# A helical minibinder against a Pseudomonas DUF1652 protein

The starting design is an 84-residue minibinder that lays its second and third helices across the β-strands of its target, a DUF1652 domain-containing protein from Pseudomonas.

Target sequence: MHSWKKISLTEGLERSLPGHTVDCVLINGWTATVFVRQPEHESMFCTTGINLAKLADSSSVQQLADEITFEVDMSRNRSAG

Starting design: PTLAELEREARELLAAVEREKEELFEEVERKTEPSPEFLENFRILANYLEIVKEAKDPRFKIHWGRPPLQLMRELVAAYLAAAQ

Predicted complex (target, then binder):
Amino acid sequence: MHSWKKISLTEGLERSLPGHTVDCVLINGWTATVFVRQPEHESMFCTTGINLAKLADSSSVQQLADEITFEVDMSRNRSAG
Amino acid sequence: PTLAELEREARELLAAVEREKEELFEEVERKTEPSPEFLENFRILANYLEIVKEAKDPRFKIHWGRPPLQLMRELVAAYLAAAQ
């Protein structure tokens, strides 16, 4: 149903976050949950409630990937201090 | 509570979580045939459940929108409703 958006989001996150494992799970066909994990660390980021139906095009998907990447980086950098 | 009591309670909680994960999967098998997509989603969530059970740094749970077990419950409920 929204599989191209899931695939595109995952690929964007993998580009922005080299060395991370990215998984995207569709809970009910259009609501996604994204996991981002760096295997060398005991660290993981999980965000839920992503409504893929609201993403109109590949530009919107890339913007979301950039926002998630920023949140992951800020979470780590703030904690690493 | 003592440290030993807290450790025992944690082990019992983890065992209950594992048992519920197994019961959720068995419910799908009893009621329908799991699709390849369901199996992949369940496997991904199960992997993250194991990571959470082994995590030692609580700071990484601050973006925990829902625990993996709760997501498994939702996945199973949505799948069974669609398969009716």
């Amino acid at each position: 149903m929204h599989s191209w958006k899931k695939i595109s989001l995952t690929e964007g996150l993998e580009r922005s976050l080299p060395g991370h494992t990215v998984d995207c799970v569709l809970i009910n066909g259009w609501t996604a949950t994204v996991f981002v994990r760096q295997p060398e660390h005991e660290s993981m980021f999980c965000t839920t409630g992503i409504n893929l139906a609201k993403l109109a095009d590949s530009s919107s998907v890339q913007q979301l990937a950039d926002e998630i990447t920023f949140e992951v980086d800020m979470s780590r950098n703030r904690s690493a201090g | 509570p003592t440290l030993a009591e807290l450790e025992r309670e944690a082990r019992e909680l983890l065992a209950a979580v594992e048992r519920e994960k197994e019961e959720l999967f068995e419910e799908v098998e009893r009621k329908t045939e799991p699709s390849p997509e369901f199996l992949e989603n369940f496997r991904i969530l199960a992997n993250y459940l194991e990571i959470v059970k082994e995590a030692k740094d609580p700071r990484f749970k601050i973006h925990w929108g829902r625990p993996p077990l709760q997501l498994m419950r939702e996945l199973v409920a949505a799948y069974l409703a669609a398969a009716q």

Helix 2 covers the target's hydrophobic Val25, Phe35 and Met44 and the charged Asp23 and Arg37 beside them. The following loop meets target Glu42, and helix 3 runs back toward target Ile27 and Asn28. Each candidate is compared with the reference, the best design so far. Every structure, gain, loss and neutral result here is computed, not measured.

## The helices across the strands

The first candidate puts glutamate in place of Leu71, which touches target Ile27 and Thr48, and leucine in place of Ala78, which touches target Asn28. After these substitutions, the binder is predicted to bind more loosely. No reliable pose emerges. Burying a charge or crowding the smaller site could each be responsible.

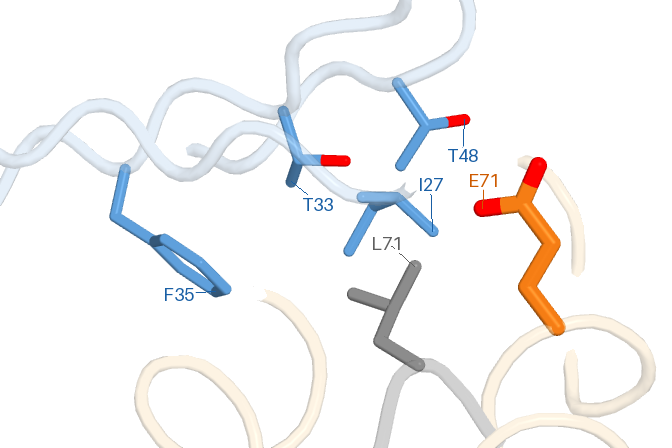
Glutamate (orange) in place of Leu71 (gray), overlaid on the reference pose, with target Ile27, Thr33, Phe35 and Thr48 in blue. The close-ups each come from a single predicted structure, whose polar contacts are dashed; the text counts only contacts that most of the models share.

Arginine is tried in place of Ile44, which rests on target Asp23 and Val25. The predicted outcome is a loss. The binder has no dependable placement, suggesting that a possible salt bridge to the aspartate cannot replace compact packing on the valine.

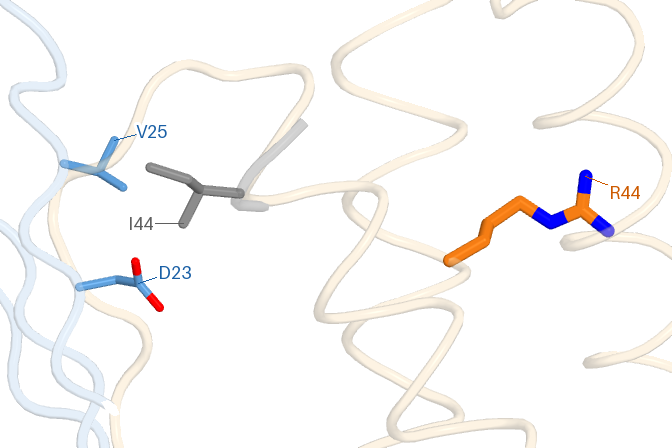
Arginine in place of Ile44, overlaid on the reference pose, with target Asp23 and Val25.

Threonine in place of Ile51 comes with leucine in place of Phe60. The isoleucine touches target Arg37 and Met44, and the phenylalanine spans target Glu42, Ser43 and Met44. In this candidate, the modelled hold is about unchanged. Thr51 keeps only the arginine and Leu60 only the glutamate, but the pose shifts and binder Leu71 reaches target Thr33, perhaps compensating.

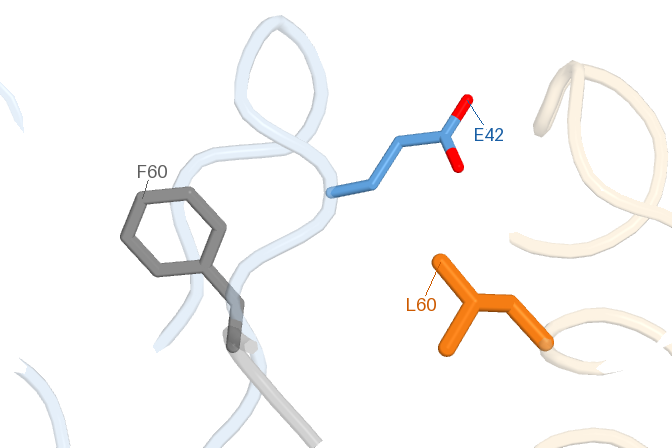
Leucine in place of Phe60 near target Glu42, with the old binder overlaid on the new pose.

Leucine goes in place of Ala55, a loop residue that grazes target Glu42. The binder is expected to bind as before. The leucine finds no lasting partner, so its extra hydrophobic surface probably goes unused.

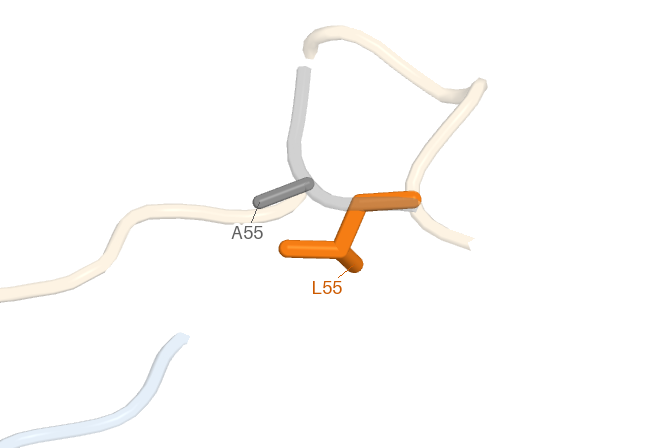
Leucine in place of Ala55, with no target residue near enough to draw.

## Helix 2 over target Asp23, Val25 and Phe35

The starting design is still the reference when tryptophan goes in place of Leu45, which lies on target Val25 and Phe35. The computed result is a loss. The pose becomes uncertain, plausibly because the double ring is too bulky for this site.

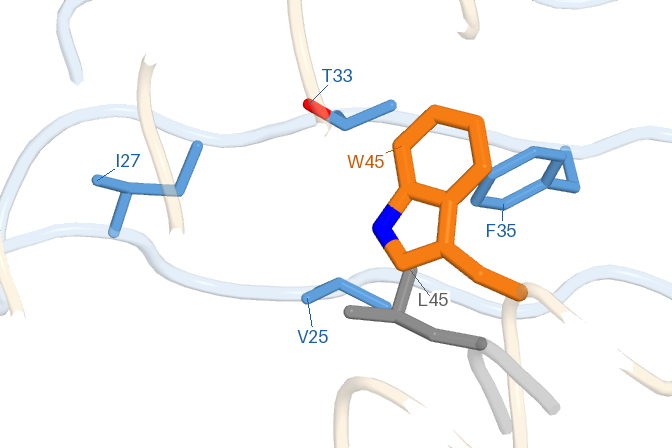
Tryptophan in place of Leu45, with target Val25, Ile27, Thr33 and Phe35.

Another candidate has arginine in place of Tyr48, which hydrogen-bonds to target Asp23 and lies against target Phe35 and Met44. Its predicted hold is weaker, and no convincing complex forms. Arginine could pair with aspartate, but probably cannot reproduce the ring's fit against the hydrophobic neighbours.

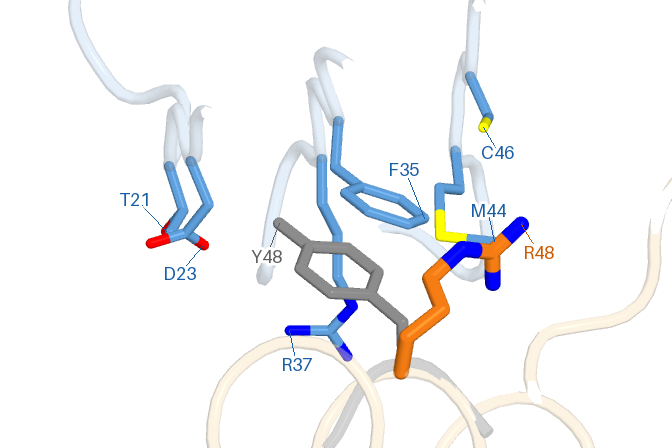
Arginine in place of Tyr48, overlaid on the reference pose, with target Asp23, Phe35, Arg37 and Met44.

Phenylalanine in place of Tyr48, the partner of target Asp23, is combined with leucine in place of Ile51, which touches target Arg37 and Met44. The binder is predicted to bind more loosely and cannot be placed reliably. Losing the hydrogen-bonding hydroxyl is a plausible cause, though this pair alone cannot separate the substitutions.

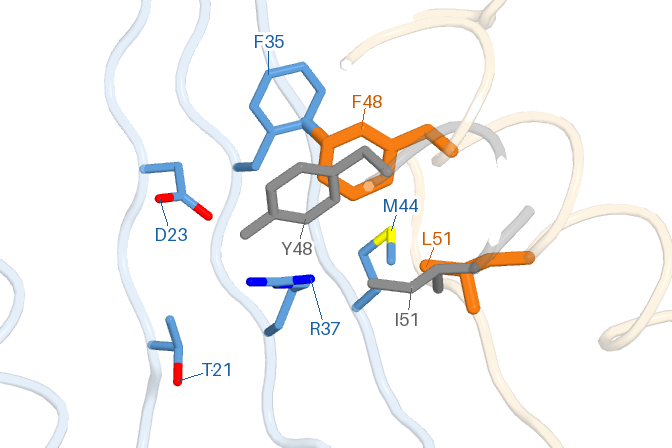
Phenylalanine in place of Tyr48 and leucine in place of Ile51, with target Asp23, Phe35, Arg37 and Met44.

Glutamine goes in place of Ile44, over target Asp23 and Val25. Against the reference, this is a computed loss, again without a trustworthy pose. Like arginine, glutamine is flexible and polar, which suggests that this position needs hydrophobic packing.

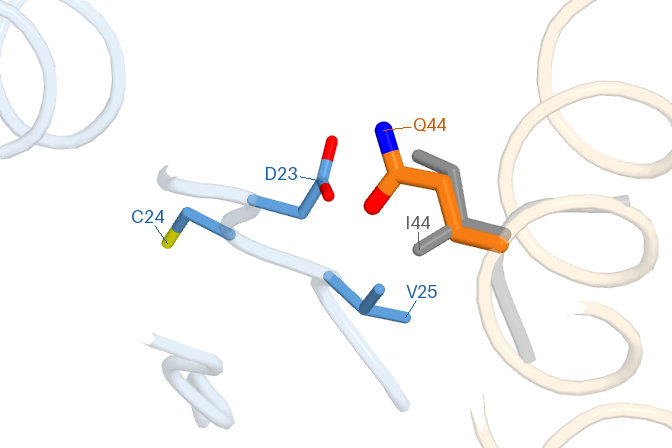
Glutamine in place of Ile44, overlaid on the reference pose, with target Asp23, Cys24 and Val25.

Leucine in place of Ile51, beside target Arg37 and Met44, is now tested alone. The modelled hold is essentially unchanged. Both contacts persist, although binder Leu71 leaves target Ile27. This tolerance points to the missing Tyr48 hydroxyl as the likelier problem in the earlier pair.

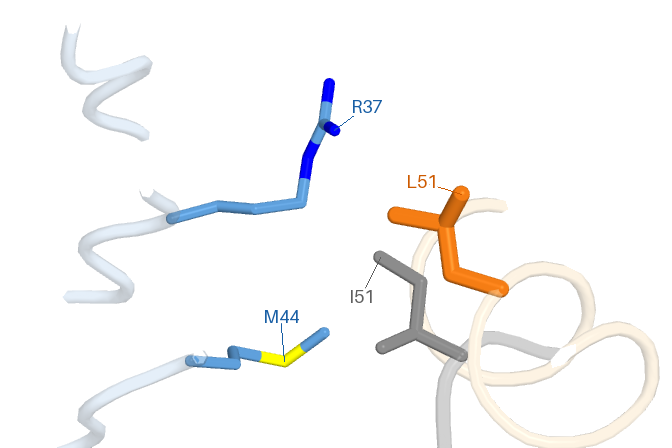
Leucine in place of Ile51, with target Arg37 and Met44.

Tyrosine goes in place of Leu45, on target Val25 and Phe35. After this substitution, the binder is predicted to bind far more tightly, and the candidate becomes the reference. Tyrosine keeps both partners while the pose shifts. Binder Asp57 gains a backbone hydrogen bond to target Glu42, binder Leu71 trades target Ile27 for Thr33, and binder Ala78 leaves target Asn28. The benefit may come from this reseating, with a single ring fitting where tryptophan apparently cannot.

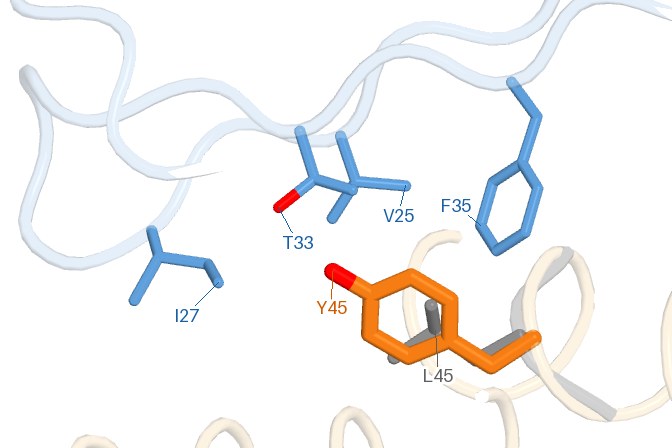
Tyrosine in place of Leu45, with target Val25, Ile27, Thr33 and Phe35.

## Helix 3 and the connecting loop

With Tyr45 retained, valine goes in place of Pro68, which has no consistent target contact. The predicted outcome is a gain, and the substitution is carried forward. Valine only brushes target Met44, while binder Tyr45 gains a hydrogen bond to target Thr33 and binder Ile44 loses target Asp23. Direct contact explains little; restoring the backbone NH that proline lacks may steady helix 3.

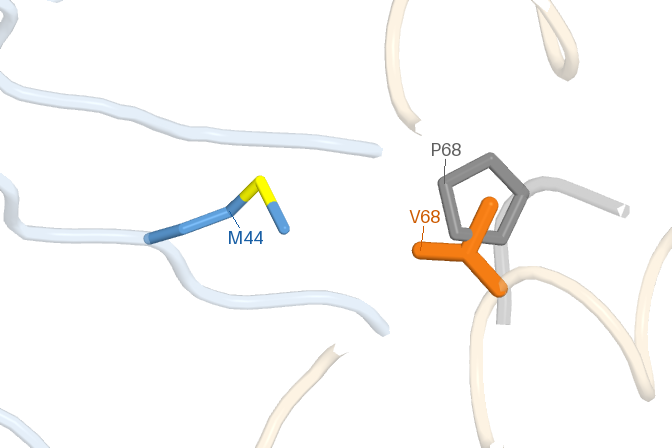
Valine in place of Pro68, with target Met44.

Asparagine is tried in place of Leu71, now against target Thr33 and Phe35. The computed hold is about the same, so leucine stays. Asparagine hydrogen-bonds to the threonine and still touches the phenylalanine, as binder Val68 now does, while binder Ile44 regains target Asp23. These contacts may just repay the cost of removing water from an amide.

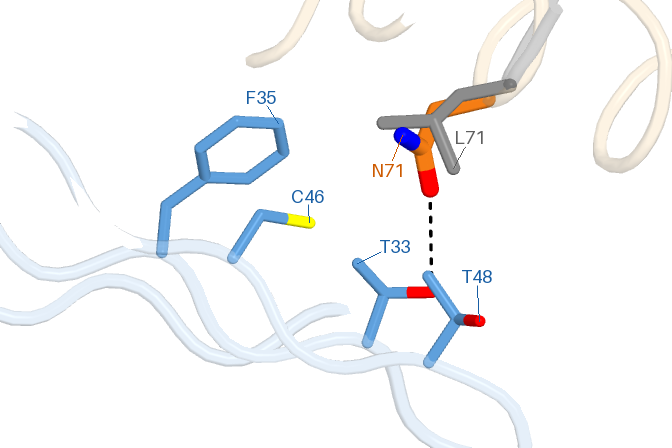
Asparagine in place of Leu71, with target Thr33, Phe35, Cys46 and Thr48.

Asparagine goes in place of Phe60, which covers target Glu42, Ser43 and Met44. The binder is expected to bind more loosely. Asparagine makes only a hydrogen bond to the glutamate, and binder Trp64 leaves target Cys46 for Glu42 and Ser43. Since leucine is tolerated here in an earlier pair, nonpolar bulk may matter more than aromaticity.

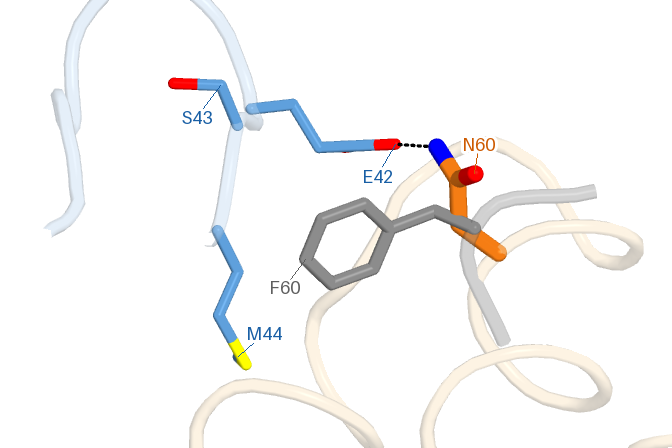
Asparagine in place of Phe60, with target Glu42, Ser43 and Met44.

Lysine goes in place of Asp57, which makes a backbone hydrogen bond to target Glu42. The predicted result is a wash. The bond survives the charge reversal, presumably because it does not depend on the binder's side chain.

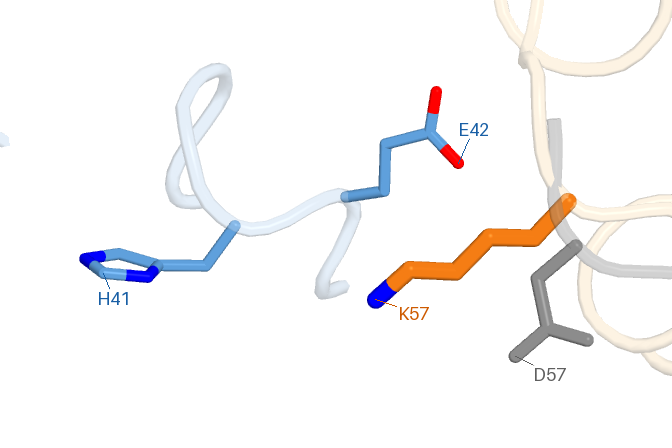
Lysine in place of Asp57, with target His41 and Glu42.

## Around target Thr33 and the interface margins

The reference, still carrying Tyr45 and Val68, receives leucine in place of Tyr45 and valine in place of Leu71. Both old residues touch target Thr33 and Phe35; the tyrosine also hydrogen-bonds to that threonine and covers target Val25. The modelled hold is stronger, making this candidate the reference.

Leu45 rests on target Val25 and Phe35, and Val71 on target Thr33. Binder Asn41, Ile44 and Ala78 gain contacts with target Leu26, Asp23 and Ile27, respectively. The smaller side chains may let the helices settle closer, but neither substitution can be credited alone.

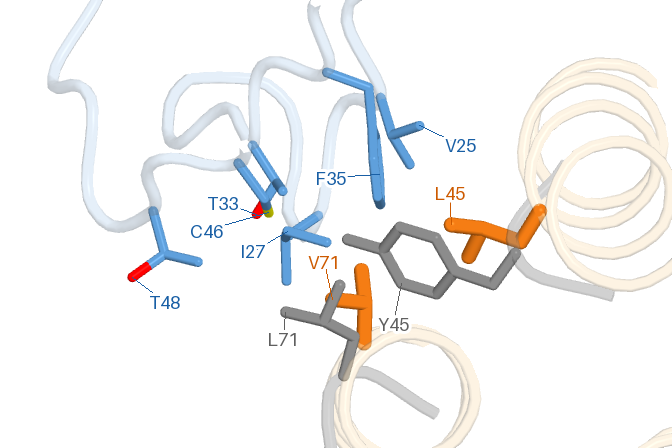
Leucine in place of Tyr45 and valine in place of Leu71, with target Val25, Ile27, Thr33 and Phe35.

Phenylalanine goes in place of Leu49, which has no stable partner on the target. The binder is predicted to bind as before. The ring finds no partner either, probably because it lies outside the contact surface, and is not retained.

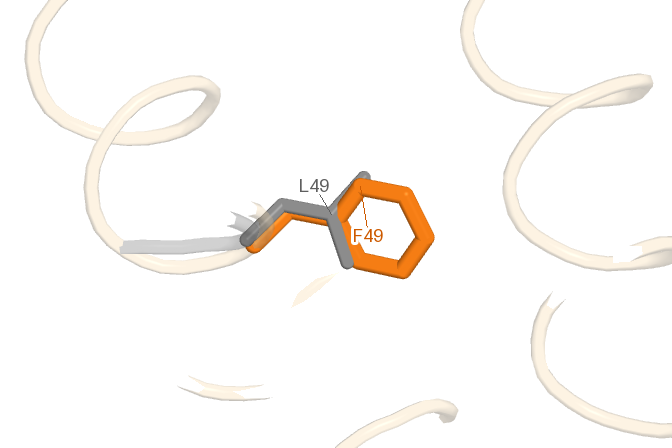
Phenylalanine in place of Leu49, with no target residue near enough to draw.

Serine is tried in place of Asp57, at the backbone hydrogen bond to target Glu42. The computed outcome is neutral, and the reference stands. As with lysine, the bond persists, suggesting that loop geometry matters more than charge.

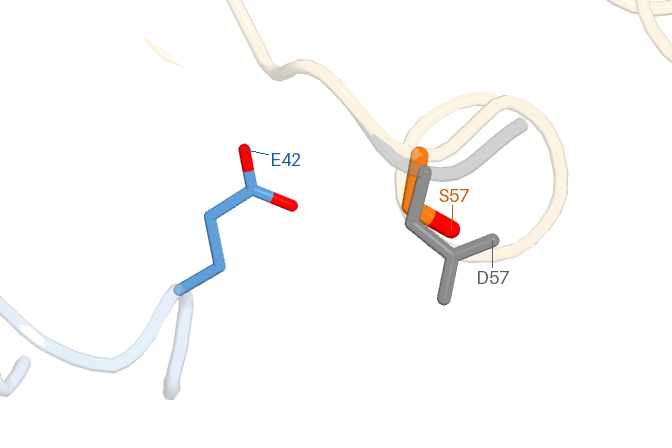
Serine in place of Asp57, with target Glu42.

## The whole interface

The best design overall has valine in place of both Pro68 and Leu71, with the original leucine back at position 45. It is predicted to bind far better than the starting design, with a confidently modelled interface.

Final design: PTLAELEREARELLAAVEREKEELFEEVERKTEPSPEFLENFRILANYLEIVKEAKDPRFKIHWGRPVLQVMRELVAAYLAAAQ

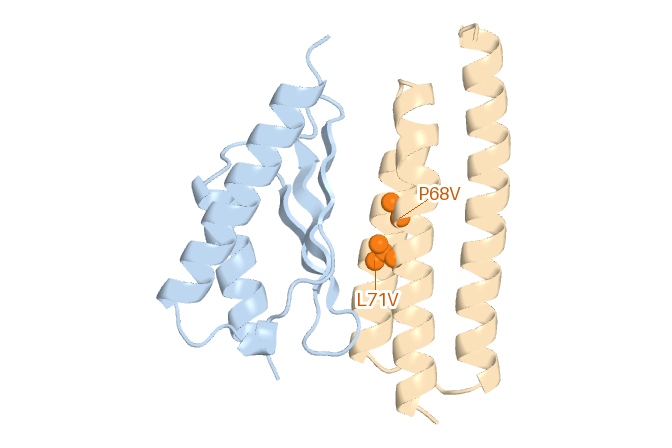
The final complex, with the target pale blue, the binder pale orange and the substituted Val68 and Val71 as orange spheres.

The predictions favor a binder whose helix 2 covers target Val25 and Phe35 with hydrophobic side chains: isoleucine at 44 and, depending on the neighbours, leucine or tyrosine at 45. Binder Tyr48 appears to need both its ring and its hydroxyl, which meets target Asp23.

On helix 3, they favor nonpolar bulk at 60, beside Trp64 on target Met44 to Cys46, and valine over proline at 68. Valine at 71 suits target Thr33 when paired with binder Leu45. The loop holds target Glu42 through backbone bonds, and binder positions 49, 51, 55 and 57 tolerate the changes tried without evident benefit.

The predictions argue against long polar side chains at 44, tryptophan at 45, replacing Tyr48, asparagine at 60, and the combination of glutamate at 71 with leucine at 78.